Side-chain swaps in a minibinder against a UPF0033 domain-containing protein

The surface that the binder covered on this UPF0033 domain-containing protein ran along one exposed helix. A proline and a phenylalanine formed a nonpolar patch at one end, near the target's N-terminal segment. Two valines, a threonine and an arginine lay farther along, and a lysine and a tyrosine lined one flank. The binder, 65 residues long, laid two helices across this surface.

Target sequence: MSGIRLKLNKIDDNLYELDVRGLACPFPQVMVTRALVDMKEEDVLEVIIDNPPSVRDIPPALERKGYISEVIKVDKITSKILIQAKKE

Starting binder sequence: GGQGGGNSKKDEILLDILRDLKESVERMLARARASGASSSEIRMLREALALIDELIEEIEARMAS

Here is the predicted structure of the unmutated complex.
């Protein structure tokens, strides 16, 4: 049982969306990792986020560990991060 | 679901990520306590740790089966 609900939304067969806007550090990173645990390795995660330190920190943490990520700027305060497992 | 080494490797990667994250949040909690942070800030950080621990346990159970 968690005290914070996961807002994971299935958009398509292999695509999920996670909205972590409004969350302070460290919750965006916790929620992103939670989503990855719940997903299959072929699934893609789209994270909607408005926390600049997390936008800077999440991608390198994942990429060092074998994920691929892309940051897409939506507007001045909102970004999307696309995350998927690195294919061998 | 997929067969082969991909699942086992993914679980190892997620555990490594979670253990790094746990250490980071433990440092945040230690700093918050040392600086006299509020009870609600301490509780928030403990909730984050509880979520991380739950995820670690879930992956470890998956790897054991």
């Amino acid at each position: 049982m968690s005290g914070i609900r996961l807002k994971l939304n299935k958009i398509d067969d292999n695509l999920y969306e996670l909205d972590v806007r409004g969350l302070a550090c460290p919750f965006p990173q916790v929620m992103v990792t939670r989503a990855l645990v719940d997903m299959k390795e072929e699934d893609v995660l789209e994270v909607i986020i408005d926390n600049p330190p997390s936008v800077r920190d999440i991608p390198p943490a994942l990429e060092r560990k074998g994920y691929i990520s892309e940051v897409i700027k939506v507007d001045k305060i909102t970004s999307k991060i696309l995350i998927q497992a690195k294919k061998e | 679901g997929g067969q082969g080494g991909g699942n086992s490797k993914k679980d190892e990667i997620l555990l490594d990520i979670l253990r790094d994250l746990k250490e980071s949040v433990e440092r945040m909690l230690a700093r918050a306590r040392a600086s006299g942070a509020s009870s609600s800030e301490i509780r928030m950080l403990r909730e984050a740790l509880a979520l991380i621990d739950e995820l670690i346990e879930e992956i470890e159970a998956r790897m054991a089966s």

Each design below carried one swap and was compared with the reference, meaning the best design up to that point, which at first was the starting binder. All structures and outcomes are computed predictions, and none was checked by experiment.

The first swap, A48L, enlarged Ala48 in the binder's second helix, which rested against the target's Phe27. The design ranked about level with the reference and was not kept. Leucine reached the target's Pro26 and Val30 as well as Phe27. Meanwhile, the binder's Leu51 moved from the target's Ile4 to its Arg34, and the binder's Glu58 lost its salt bridge to that arginine. The gains and losses may have cancelled.

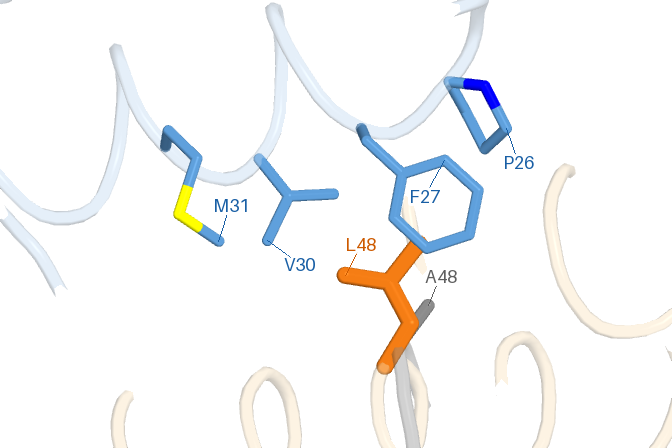
A48L is shown with the old side chain in gray, the new one in orange, and the target's Pro26, Phe27, Val30 and Met31 in blue. The close-ups each come from a single predicted structure, whose polar contacts are dashed; the text follows the consensus of the predictions, so the two can differ.

L21Y replaced Leu21, which extended from the binder's first helix to the target's Gln29 and Val30. The swap was predicted to weaken binding, so leucine stayed. Tyrosine kept only the Gln29 contact, and the binder's Leu51 parted from the target's Ile4. A rigid ring with a polar tip probably fitted beside the valine less well than a branched aliphatic chain did.

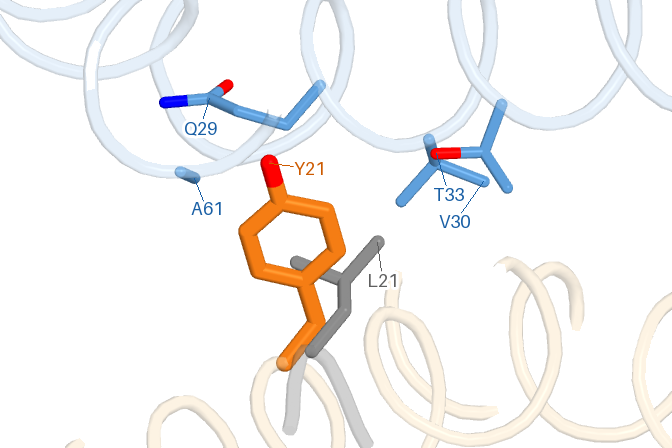
L21Y is shown with the target's Gln29, Val30, Thr33 and Ala61.

Ile17, also in the binder's first helix, lay against the target's Lys65 and Tyr67, and I17Q made it polar. Predicted binding was essentially unchanged, and the reference stood. Glutamine still touched Lys65 but left Tyr67 and formed a hydrogen bond with the target's Thr33. The new bond apparently did no more than pay for the lost nonpolar contact.

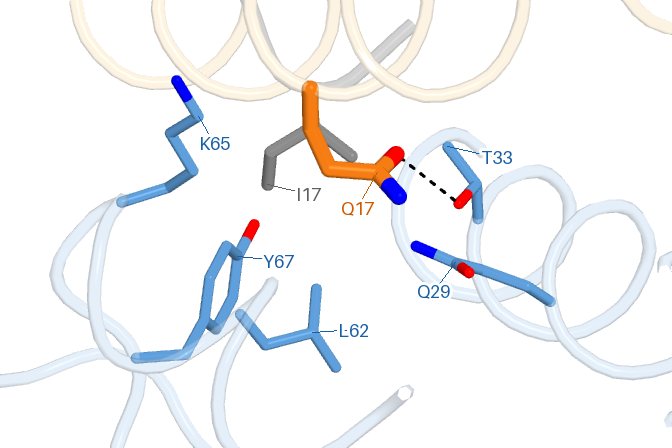
I17Q is shown with the target's Gln29, Thr33, Leu62, Lys65 and Tyr67.

L18Y put a tyrosine in place of the binder's neighboring Leu18, which touched the target's Thr33. This design was a poorer predicted binder and was dropped. The ring kept the Thr33 contact and added a hydrogen bond to the backbone of the target's Arg34, so the contacts alone did not explain the result. Fitting a larger side chain and stripping water from its hydroxyl may have cost more than the bond returned.

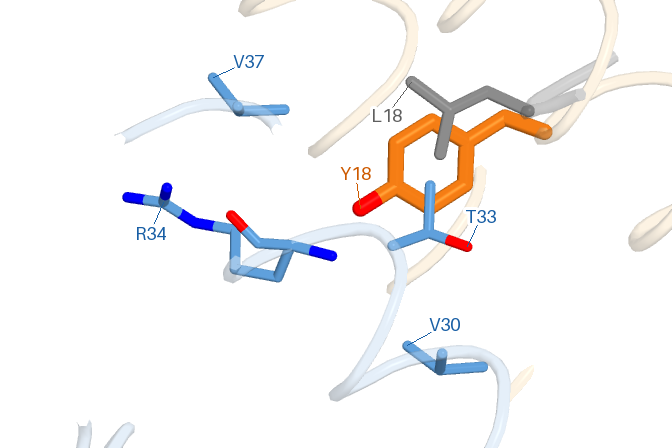
L18Y is shown with the target's Val30, Thr33, Arg34 and Val37.

I13E introduced a negative charge at the binder's Ile13, a first-helix residue that met the target's Lys65 and Tyr67. The swap was computed to be neutral and was not adopted. Glutamate stayed against Lys65 without forming a salt bridge, and it lost Tyr67. General attraction to the lysine may have offset that loss.

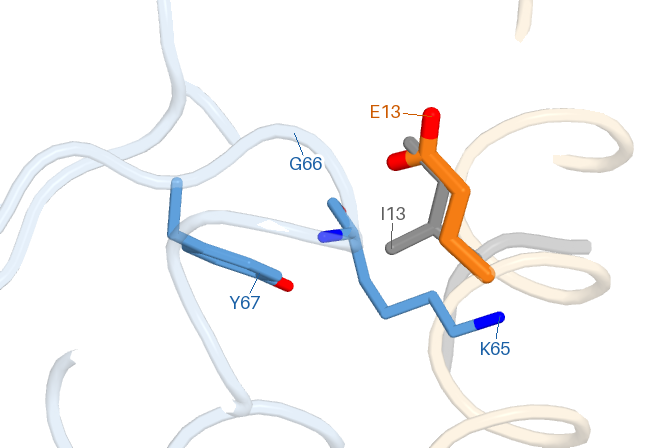
I13E is shown with the target's Lys65, Gly66 and Tyr67.

Farther along the first helix, the binder's Val25 sat against Pro26 in a target loop, and V25A trimmed it to a methyl group. The ranking hardly moved, and valine was retained. Alanine only grazed the proline, which suggested that this contact contributed little by itself.

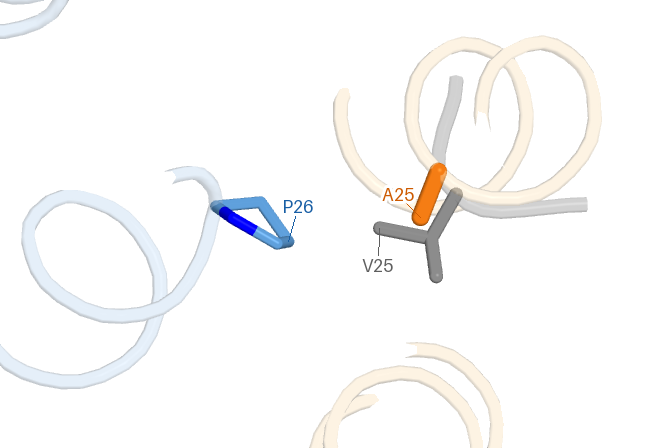
V25A is shown beside the target's Pro26.

E47L replaced Glu47, a residue of the binder's second helix that had no lasting contact with the target. The swap was predicted to strengthen binding, and this design became the reference. Leucine settled against the target's Phe27, joining the binder's Met44 and Ala48 around that ring. The likely benefit was extra buried nonpolar surface, obtained without giving up a contact at this position.

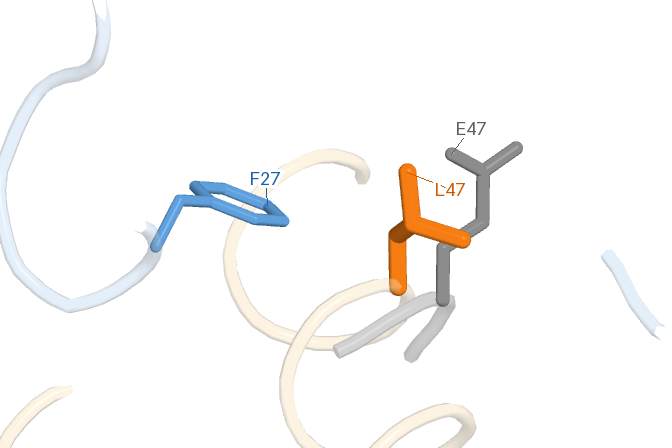
E47L is shown beside the target's Phe27.

With Leu47 in place, V25W put tryptophan where the binder's Val25 touched the target's Pro26. The design ranked far lower and was discarded. Tryptophan reached the target's Cys25 as well as Pro26, but the binder's Leu21, Met28 and Leu47 lost their contacts with the target's Val30, Cys25 and Phe27, respectively. New contacts farther away, with the target's Thr33 and Val37, did not compensate. The bulky ring probably wedged this end of the interface apart and shifted the binder.

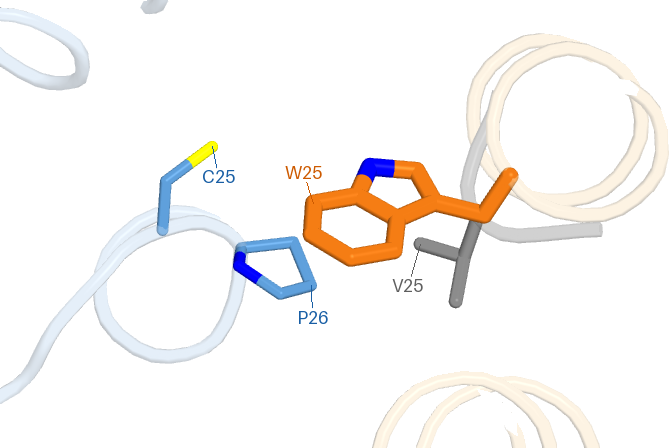
V25W is shown with the target's Cys25 and Pro26.

M44E gave a charge to the binder's Met44, one of the second-helix residues on the target's Phe27. The design was neither a better nor a poorer predicted binder, and methionine stayed. Glutamate left the ring and touched the target's Met1 instead. The binder's Leu47 and Ala48 may have covered Phe27 well enough without it.

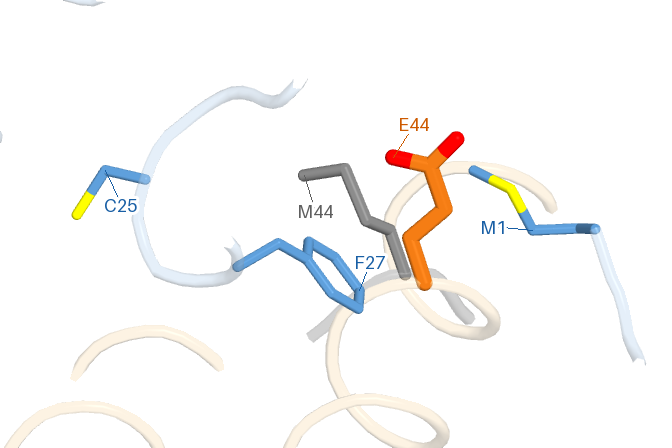
M44E is shown with the target's Met1, Cys25 and Phe27.

L47F exchanged the binder's Leu47, lying on the target's Phe27, for an aromatic residue. It ranked alongside the reference, which kept its leucine. Phenylalanine touched the same target ring, so the position seemed to reward nonpolar contact in general, with no evident bonus for pairing two aromatics.

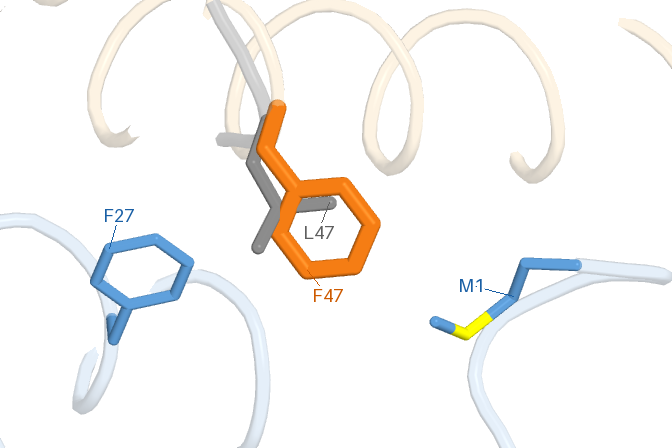
L47F is shown with the target's Met1 and Phe27.

Leu55, in the binder's second helix, leaned on the target's Arg34, and L55W made it much larger. The swap had no clear effect on predicted binding and was left out. Tryptophan kept Arg34 and added the target's Val30, while the binder's Ile13, Ala48 and Leu51 lost touch with the target's Tyr67, Pro26 and Phe27, respectively. There appeared to be room for the ring, though at the expense of contacts elsewhere.

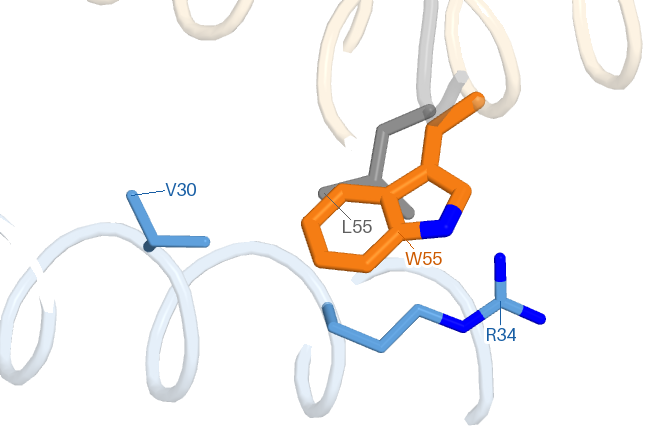
L55W is shown with the target's Val30 and Arg34.

I59V removed one carbon from Ile59, which met the target's Val37 near the end of the binder's second helix. The swap was computed to be favorable and joined E47L in a new reference. Valine still touched Val37, the binder's Arg62 regained a hydrogen bond to that residue's backbone, and the binder's Lys10 reached the target's Glu41. At the other end, the binder's Ala48 and Leu51 drew away from the target's Pro26 and Phe27, respectively. The shorter side chain may have let the helices seat more closely around Val37.

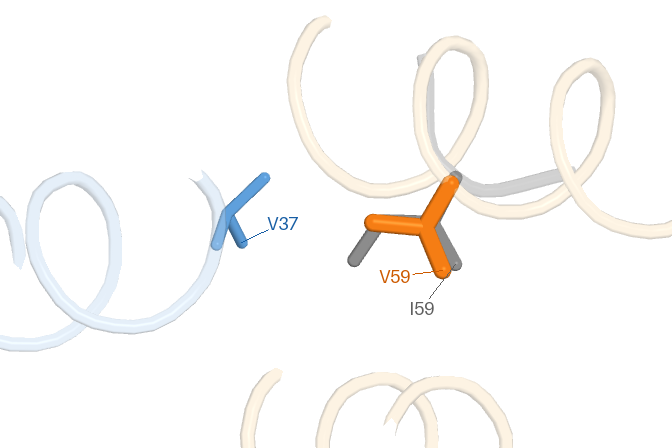
I59V is shown beside the target's Val37.

E12R reversed the charge of the binder's Glu12, a first-helix residue with no regular partner on the target. Predicted binding stayed much the same, and the swap was not carried forward. Arginine found no partner either, probably because the position lay outside the interface.

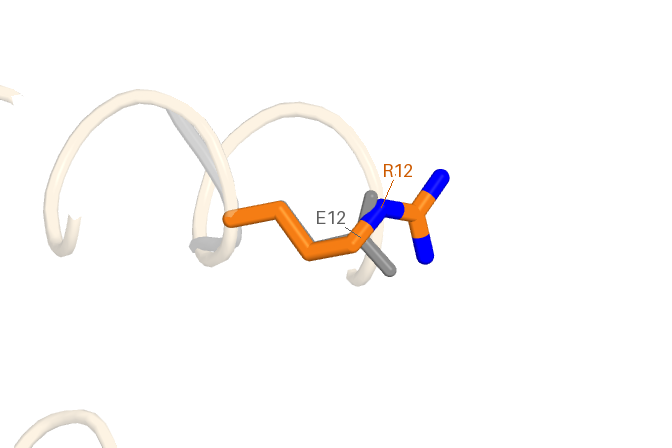
E12R is shown with no target residue near enough to draw.

V25F placed phenylalanine at the binder's Val25, still in contact with the target's Pro26. The result was a poorer predicted binder, so valine remained. The ring touched the target's Pro26 and Val30, but the binder's Leu21 lost Val30, and its Met28 lost the target's Cys25 and Pro26. Since alanine was tolerated, phenylalanine unfavorable and tryptophan far more so, limited space was the likely cause.

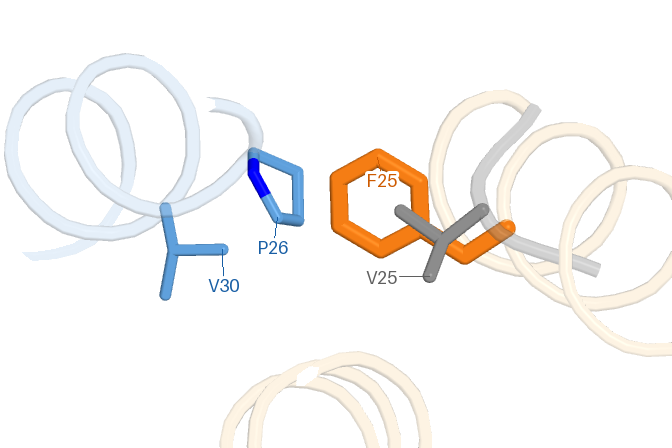
V25F is shown with the target's Pro26 and Val30.

G5P changed Gly5 in the binder's N-terminal loop, which made no persistent contact with the target. The design ranked about the same and was set aside. Proline also stayed clear of the target, so any stiffening of the backbone presumably had little bearing on the interface.

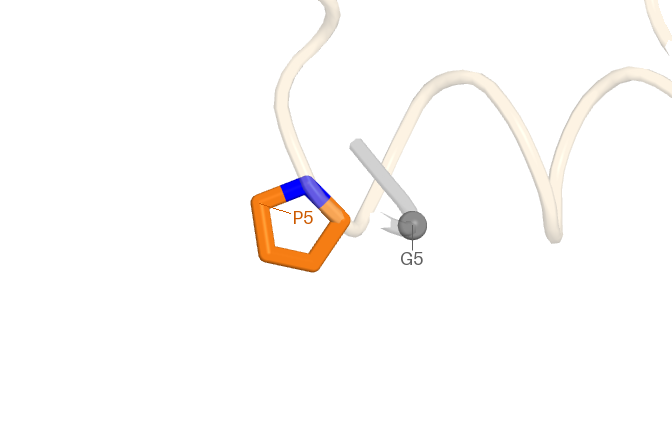
G5P is shown with no target residue close enough to include.

E54D shortened Glu54 in the binder's second helix, which in the reference only brushed the target's Met1, Ser2 and Gly3. The swap was computed to be neutral, and glutamate was kept. Aspartate preserved the charge and a faint contact with Met1. There was probably little to lose in so marginal an interaction.

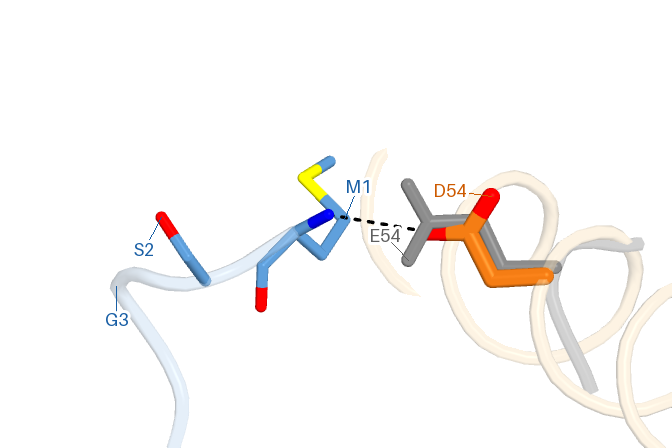
E54D is shown with the target's Met1, Ser2 and Gly3.

Asp16 in the binder's first helix lay against the target's Lys65, and D16E lengthened it by one carbon. No clear change in binding was predicted, and the reference stood. Glutamate kept the contact and formed a salt bridge with the lysine, while the binder's Ile13 lost the target's Tyr67. Surface salt bridges compete with water and often add little, and the lost contact may have absorbed any gain.

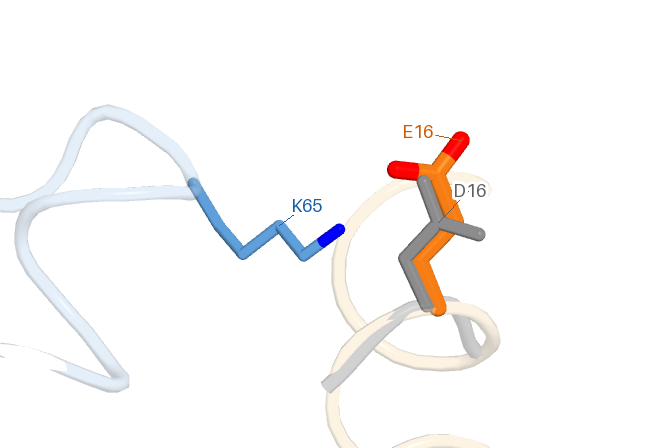
D16E is shown beside the target's Lys65.

G5H put histidine at the binder's Gly5, the loop residue that lay away from the target. This design ranked level with the reference and was not kept. Like proline, histidine made no lasting contact, consistent with a position that played little part in the interface.

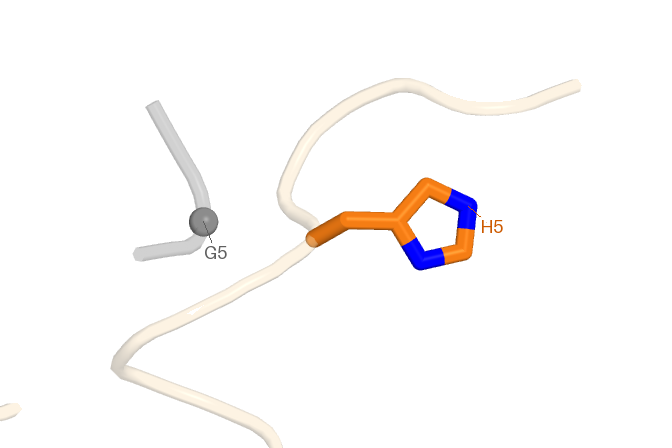
G5H is shown with no target residue within drawing range.

The best design overall carried E47L and I59V, and it was a far better predicted binder than the starting sequence.

Final binder sequence: GGQGGGNSKKDEILLDILRDLKESVERMLARARASGASSSEIRMLRLALALIDELIEEVEARMAS

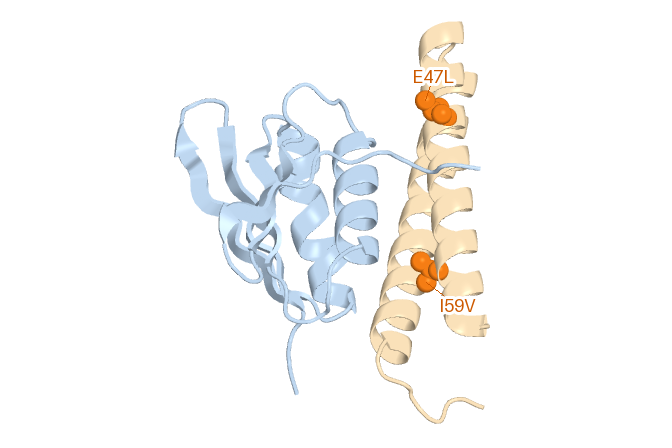
The whole final complex is shown with the target in pale blue, the binder in pale orange, and the side chains changed by E47L and I59V as orange spheres.

For this target, the predictions favored a mostly nonpolar binder face built from side chains of modest size. On the second helix, they favored a hydrophobic residue at position 47 against the target's Phe27, with leucine and phenylalanine serving about equally, and valine over isoleucine at position 59 against the target's Val37. In between, the binder's Leu21, Leu51 and Ile52 gathered around the target's Val30, and its Leu18 covered the target's Thr33. The binder's Met28 lay on the target's Cys25 and Pro26, and its Leu14 on the target's Leu36 and Val37.

The flank was more forgiving. The binder's Ile13 and Ile17 met the target's Lys65 and Tyr67, but each accepted a polar replacement. In the final model, the binder's acidic Asp20 and Glu58 paired with the target's Lys65 and Arg34, and its basic Lys10 and Arg62 hydrogen-bonded to the target's backbone at Met39 and Val37, though no swap tested those four binder residues.

The predictions argued against large aromatics at binder position 25, where valine or alanine sufficed, and against tyrosine in place of leucine at positions 18 and 21. They gave no advantage to an added hydrogen bond, salt bridge or larger side chain when it came with no overall improvement in fit, so a new contact was best judged together with what its neighbors lost.